A binder for the DUF732 domain-containing protein from Rhodococcus faced a mixed chemical problem. The largely helical site set aromatic rings and small alanines among serines, asparagines and glutamates, so nonpolar surface had to be covered without leaving polar groups cut off from both water and partners. Every structure and binding outcome here was computed, not measured.

Target sequence: MPSGFPGPTEPANVDARGQAFLDELKTKGVTVAGNGEIAISTANYICAAKRQGVPNDQISTFVTANVGSEAAASGAEITAEQAGATAQTYIDAASAKYCS

Starting minibinder, 79 residues: RRLSRRELIYSIIELQRILAKIRKNGDGDGFEEAIREIIEYTDDEEVRYMLEQILELFKKGEDYRKIVQALLRLPQYLL

Modelled complex:
């Protein structure tokens, strides 16, 4: 059984983190379209922005716009307040389940 | 005139909004015009290349989610 394991250099933890992030959104009542690919892309941005020290209000502004666009793409126009609350859920979920 | 890094990030948000409306309505225009305008006003060669690739994806009818995923790589680059 000794293979010179190269070991996976990626995937399983990334996939597991992505799923954990999506599960957290679902637990908090947030529905995402498709397989959650755009939500995971948003989580990647959140983590990169936090690593770069981007102020939280700028992260929130960007994520709010993304959430609003995704709602519109699914046939719903939500208010800025609703988009902002959902964006905070994304940021919290990414921080807890994806960035670490 | 040239777009600042912050202006580029907000322009990407607007491109995403345009794509979302096209997806919602099942038709539309404005995405190609908007992205070409951003390409014209950026002097960052890598941003221009990435936007040109995104325009090609759009023109060949690529899936909405794949185009948005590609768009969302630009803000990460601009950080």
């Amino acid at each position: 059984m000794p293979s010179g394991f190269p070991g996976p250099t990626e995937p399983a933890n990334v996939d597991a983190r992505g799923q954990a992030f999506l599960d957290e959104l679902k637990t908090k009542g947030v529905t995402v379209a498709g397989n959650g690919e755009i939500a995971i892309s948003t989580a990647n941005y959140i983590c990169a922005a936090k690593r770069q020290g981007v102020p939280n209000d700028q992260i929130s502004t960007f994520v709010t716009a993304n959430v609003g666009s995704e709602a519109a793409a699914s046939g719903a126009e939500i208010t800025a307040e609703q988009a902002g609350a959902t964006a905070q859920t994304y940021i919290d979920a990414a921080s807890a389940k994806y960035c670490s | 005139r040239r777009l600042s890094r912050r202006e580029l990030i907000y322009s990407i948000i607007e491109l995403q909004r345009i794509l979302a409306k096209i997806r919602k309505n099942g038709d539309g225009d404005g995405f190609e015009e908007a992205i070409r305008e951003i390409i014209e006003y950026t002097d960052d060669e890598e941003v221009r290349y990435m936007l040109e690739q995104i325009l090609e994806l759009f023109k060949k009818g690529e899936d909405y989610r794949k185009i948005v995923q590609a768009l969302l790589r630009l803000p990460q680059y601009l950080l």

Edits always name binder residues. Each mutant was made from and compared with the reference, the best design up to that point.

## Mutant 1

With the starting design as the baseline, R65K + Q76M sharply lowered predicted affinity. Both edits lay in helix 4. K65 kept target I38 but lost A33, while M76 added target A48 to N44 and Y45. Binder Q16 also left target N66 and S69. Neither edit could be blamed individually.

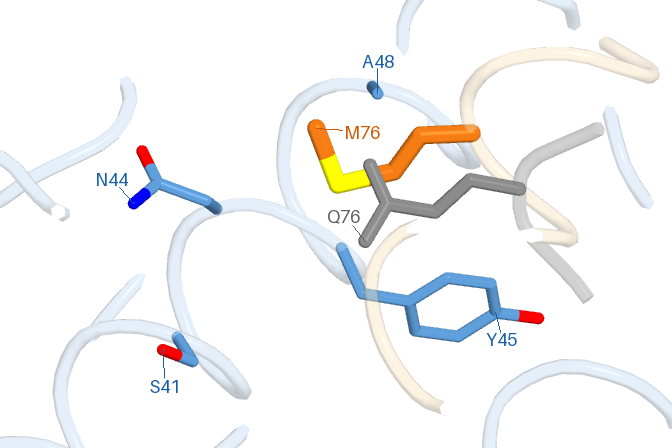
Q76M beside target N44, Y45 and A48, with the old side chain gray, the new one orange and target residues blue. Throughout, dashed lines are the polar contacts of just the one model drawn; the text counts only contacts that most of the models share.

## Mutant 2

The binder was changed by P75F, and a large impairment of modelled binding followed. The helix 4 proline had rested against target Y45 and F62; with phenylalanine, no reliable pose emerged. A bulky, rigid ring may not have fitted beside those aromatics.

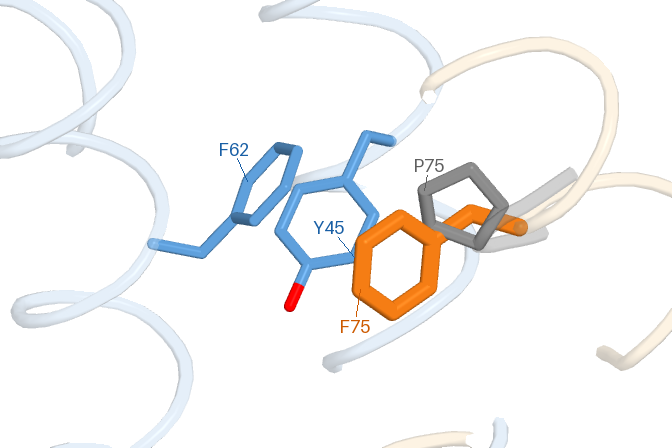
P75F with target Y45 and F62.

## Mutant 3

L79K was predicted to bind far more weakly than the reference. The C-terminal leucine had covered target Y45, A48 and A49, and the mutant could not be placed with confidence. That nonpolar patch probably offered nothing to offset burying a charge.

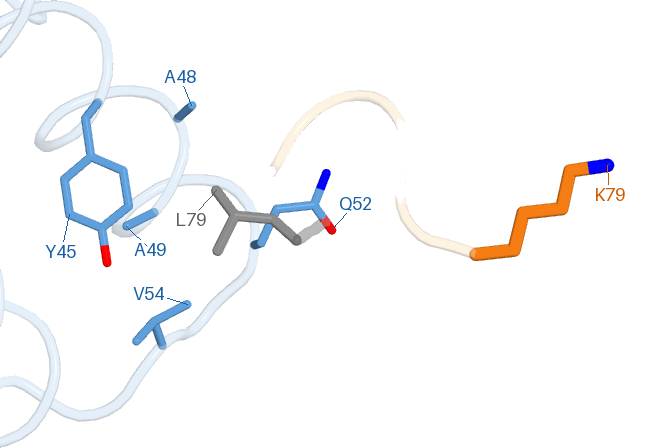
L79K laid onto the earlier pose, near target Y45, A48 and A49.

## Mutant 4

The P75M variant gained predicted affinity and became the reference. Methionine still met target Y45 and F62, but the pose shifted: binder I13 reached target T61, and binder Q16 touched A65 and hydrogen-bonded to S69. A flexible nonpolar chain plausibly adapted to the rings better than compact proline or rigid phenylalanine.

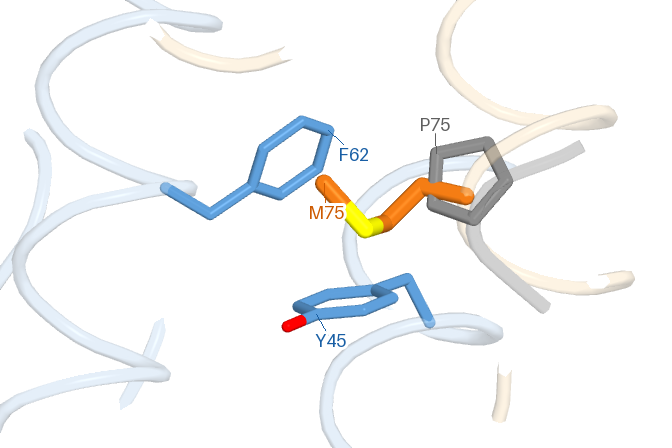
P75M with target Y45 and F62.

## Mutant 5

The Q69H change was neutral for computed binding and was not kept. In helix 4, histidine preserved glutamine's hydrogen bond to target S41 and added contact with T9, E37 and I38. Binder V68 meanwhile lost target I38, so gains and losses may have cancelled.

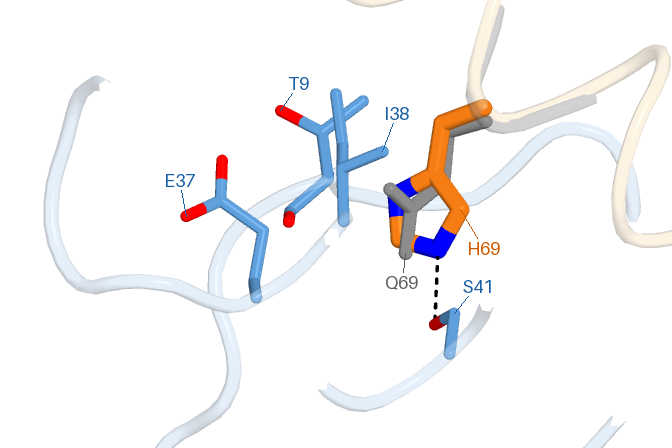
Q69H among target T9, E37, I38 and S41.

## Mutant 6

The V68T + Q69L + L72I form was predicted to grip the target more tightly, and became the reference. Along helix 4, T68 stayed against target I38 and turned its S69 contact into a hydrogen bond. L69 traded the bond to target S41 for contact with E37 and I38, while I72 kept S41, F62 and N66. Binder R23 gained a salt bridge to target E70. A hydroxyl facing serine and a leucine facing isoleucine both made chemical sense, but no edit was isolated.

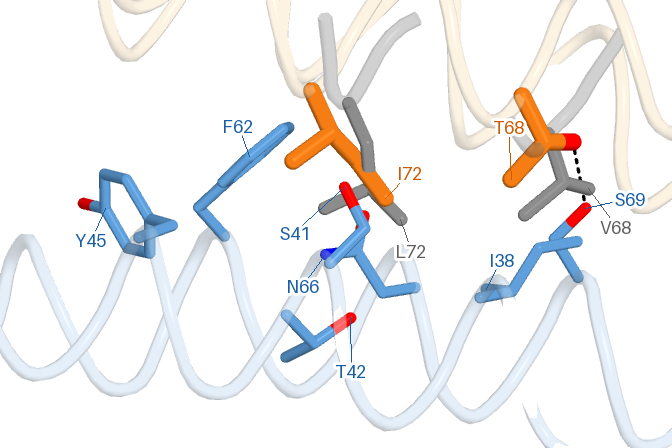
L72I and V68T with target I38, S41, F62, N66 and S69.

## Mutant 7

Against this reference, L79F lowered predicted affinity. The ring kept target Y45, A48 and A49 and extended to Q52 and V54, but binder R23 lost its bridge to target E70. Wider contact did not help, suggesting that leucine's size suited this patch better.

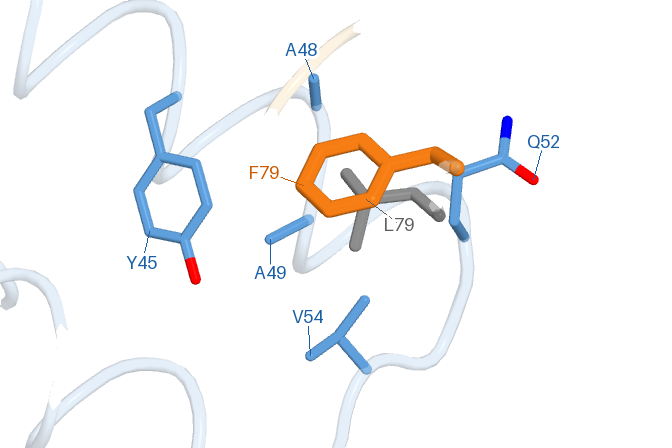
L79F with target Y45, A48, A49, Q52 and V54.

## Mutant 8

R1N + L19H enhanced modelled binding, and both edits were carried forward. Neither N-terminal N1 nor H19 in helix 1 touched the target steadily, and L19 had only grazed target S69. Binder R23 moved from target S69 and E70 to the backbone of A72 and A73, and binder Y49 met target P2. Any benefit seemed indirect and could not be assigned to either edit.

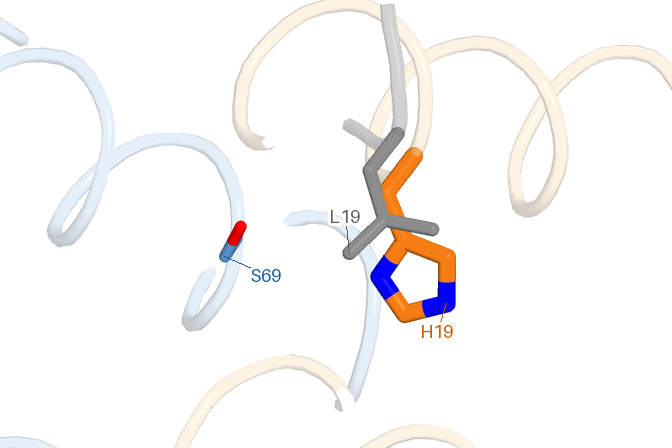
L19H near target S69.

## Mutant 9

E46N + Q53R + A70M was expected to bind more weakly than the reference. Position 46 made no lasting contact either way. Q53 in helix 3 had lain against target F5, and A70 in helix 4 had brushed F5 and P6; their replacements did neither. Binder I54 and L57 also lost those residues, suggesting a looser hold on the target's N-terminal loop.

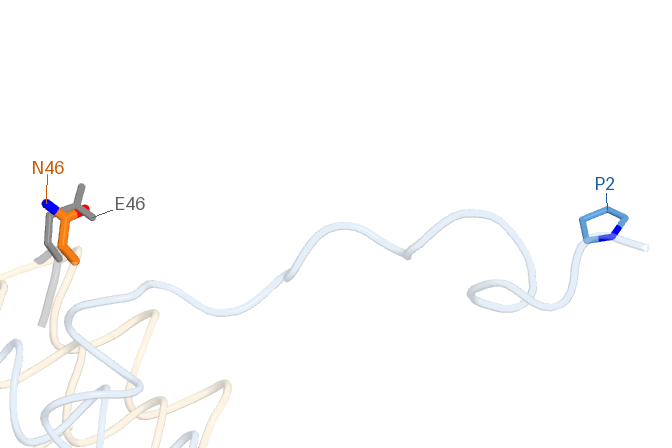
E46N near target P2.

## Mutant 10

The K24L + D29R + R65K variant lost predicted affinity. L24 in helix 1 firmed up a marginal contact with target E77, and position 29 in helix 2 stayed off the interface. K65 swapped arginine's salt bridge with target E70 for one with E37 and lost A73. Binder R23 lost its backbone bonds. The cause could not be separated.

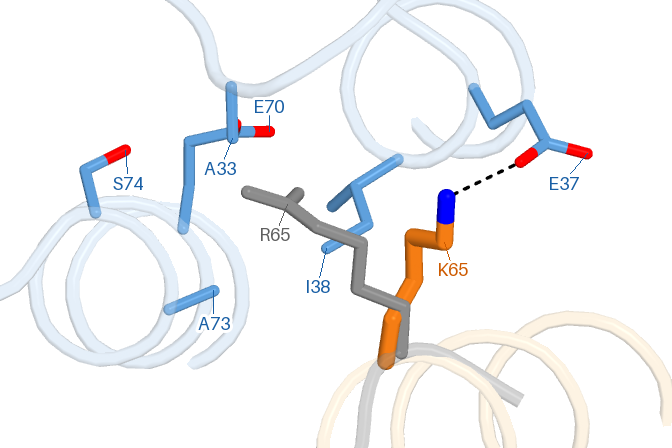
R65K with target E37, I38, E70 and A73.

## Mutant 11

The Y10K + S11A + K24L change, all in helix 1, hurt computed binding. K10 lost tyrosine's contact with target Q58, position 11 stayed uninvolved, and L24 settled against target G68 and A72. Binder R23 again lost its backbone bonds. K24L had now appeared in two weaker mutants, though never alone.

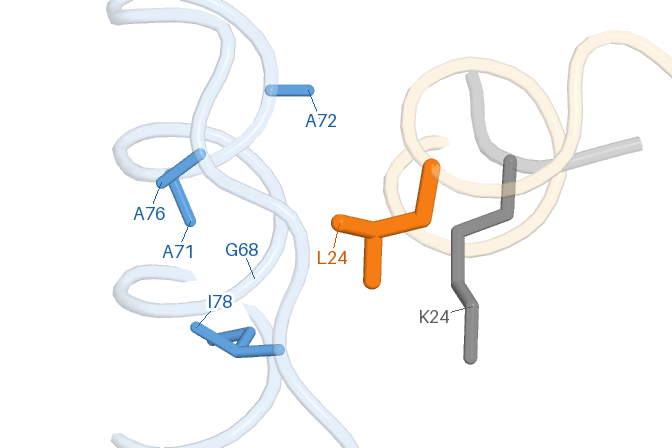
K24L near target G68 and A72, with the old binder laid onto the new pose.

## Mutant 12

The E52K form was predicted to hold the target about as tightly, and the reference stayed. This helix 3 position had no stable partner with either charge. Binder R23's backbone bonds and the contact of binder Y49 with target P2 disappeared, so these appeared dispensable.

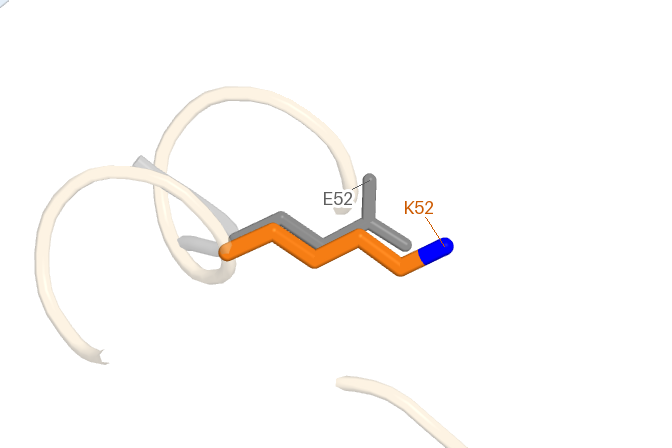
E52K, with no target residue close enough to draw.

## Mutant 13

Relative to the reference, S4T + A20V + R65K lowered predicted affinity. Loop position 4 stayed off the target. V20 in helix 1 met target G68 and S69 as alanine had, and K65 again switched from target E70 to E37. Branched valine might have crowded a close approach, but the edits were confounded.

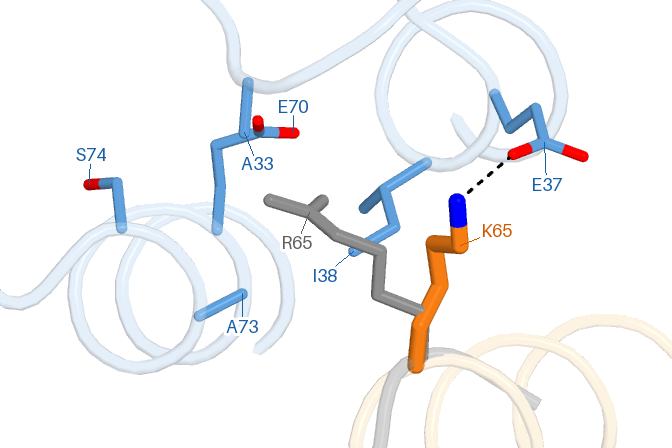
R65K with target E37, I38, E70 and A73.

## Mutant 14

R65K alone had no net effect on modelled binding and was not adopted. Lysine kept target I38 and exchanged E70 and A73 for salt bridges with E10 and E37. With several carboxylates in reach, either cation apparently served. This pointed toward the companion edits in the earlier weaker mutants carrying R65K.

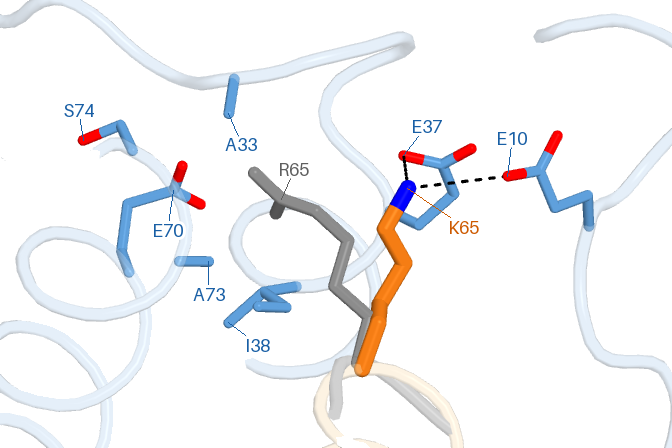
R65K among target E10, E37, I38 and E70.

## Mutant 15

I35A was predicted to bind about as strongly as the reference, which was retained. Neither side chain at this helix 2 position engaged the target. A few contacts lapsed elsewhere, including binder Q76 with target N44, without evident cost.

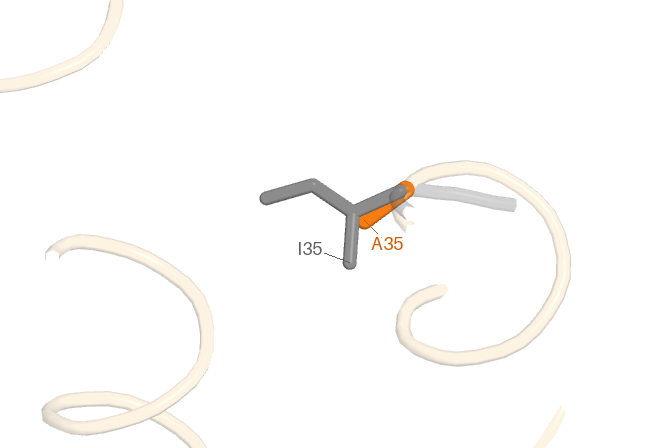
I35A, with no target residue close enough to draw.

## Mutant 16

The R23I + Q53E variant kept its predicted affinity and did not replace the reference. I23 in helix 1 lay against target A72 and A73, where arginine had bonded to the backbone, so nonpolar contact may have compensated. E53 and binder M50 and I54 all lost target F5, which cast doubt on that loop's importance.

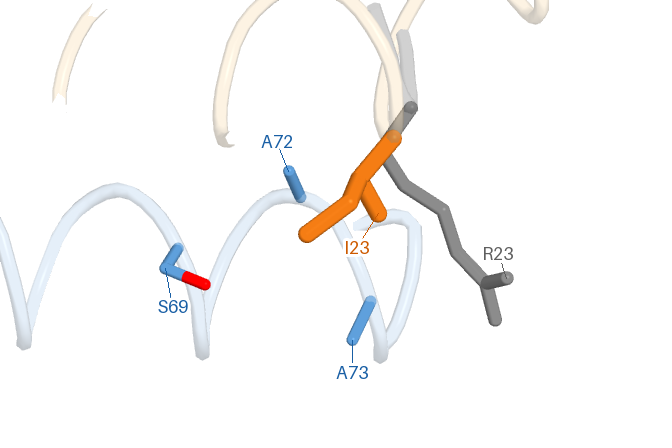
R23I with target S69, A72 and A73.

## Mutant 17

The I9V + M75F + Q76L change badly hurt computed binding. V9 in helix 1 no longer reached target Q58, F75 kept F62 but lost Y45, and L76 kept Y45 but lost N44. The result echoed the isolated P75F edit, although the other edits could have contributed.

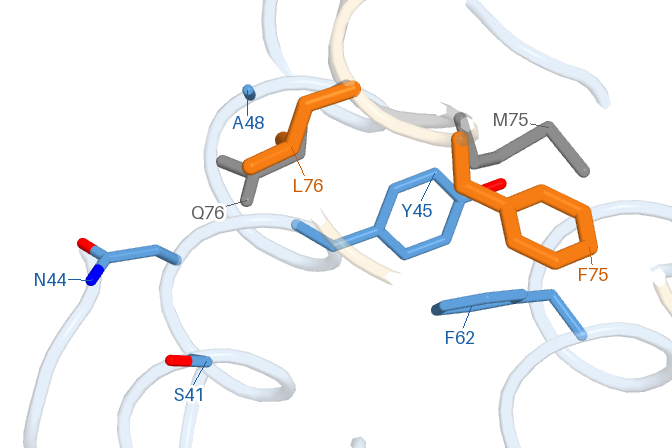
Q76L and M75F with target N44, Y45 and F62.

## Mutant 18

The A20V + R65K form was predicted to grip less tightly. V20 still touched target G68 and S69, and K65 again paired with target E37. Since R65K alone had been neutral, A20V was the likely liability, at least in this pairing. The contacts did not show why, but a close approach to glycine could leave little room for branching.

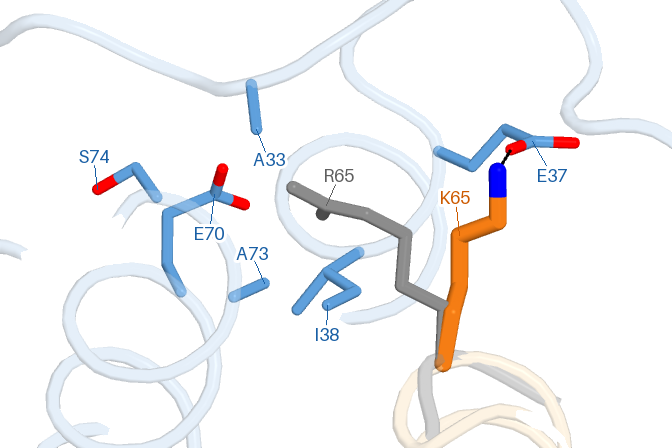
R65K with target E37, I38, E70 and A73.

## The final design

Mutant 8 was the best overall, carrying R1N + L19H + V68T + Q69L + L72I + P75M. It had a confidently modelled interface and was predicted to bind far better than the start.

Final sequence: NRLSRRELIYSIIELQRIHAKIRKNGDGDGFEEAIREIIEYTDDEEVRYMLEQILELFKKGEDYRKITLALIRLMQYLL

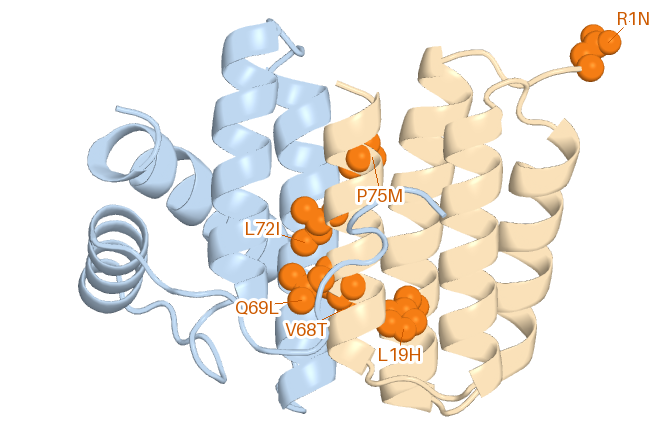
The final complex, with the target pale blue, the binder pale orange and side chains that differ from the start as orange spheres.

## What the target wanted

The predictions favored nonpolar side chains of moderate size on the target's aromatic patch: flexible methionine at binder position 75 against Y45 and F62, and leucine at 79 over Y45, A48 and A49. Further along helix 4, they favored T68, L69 and I72 as a set, facing target I38, S41, F62 and S69. Either arginine or lysine served at 65, near the target's glutamates. Q76 lay against target N44 and Y45, and was replaced only in much weaker combinations.

Helix 1 supplied the other main contacts, with I9 and Y10 at target Q58, I13 at T61 and F62, Q16 bonded to N66, and small A20 against G68 and S69. Position 23 appeared to accept arginine or isoleucine, and helix 3 contacts with the target's N-terminal loop seemed less essential. The predictions argued against phenylalanine at 75, lysine or phenylalanine at 79, probably valine at 20 and, more tentatively, leucine at 24.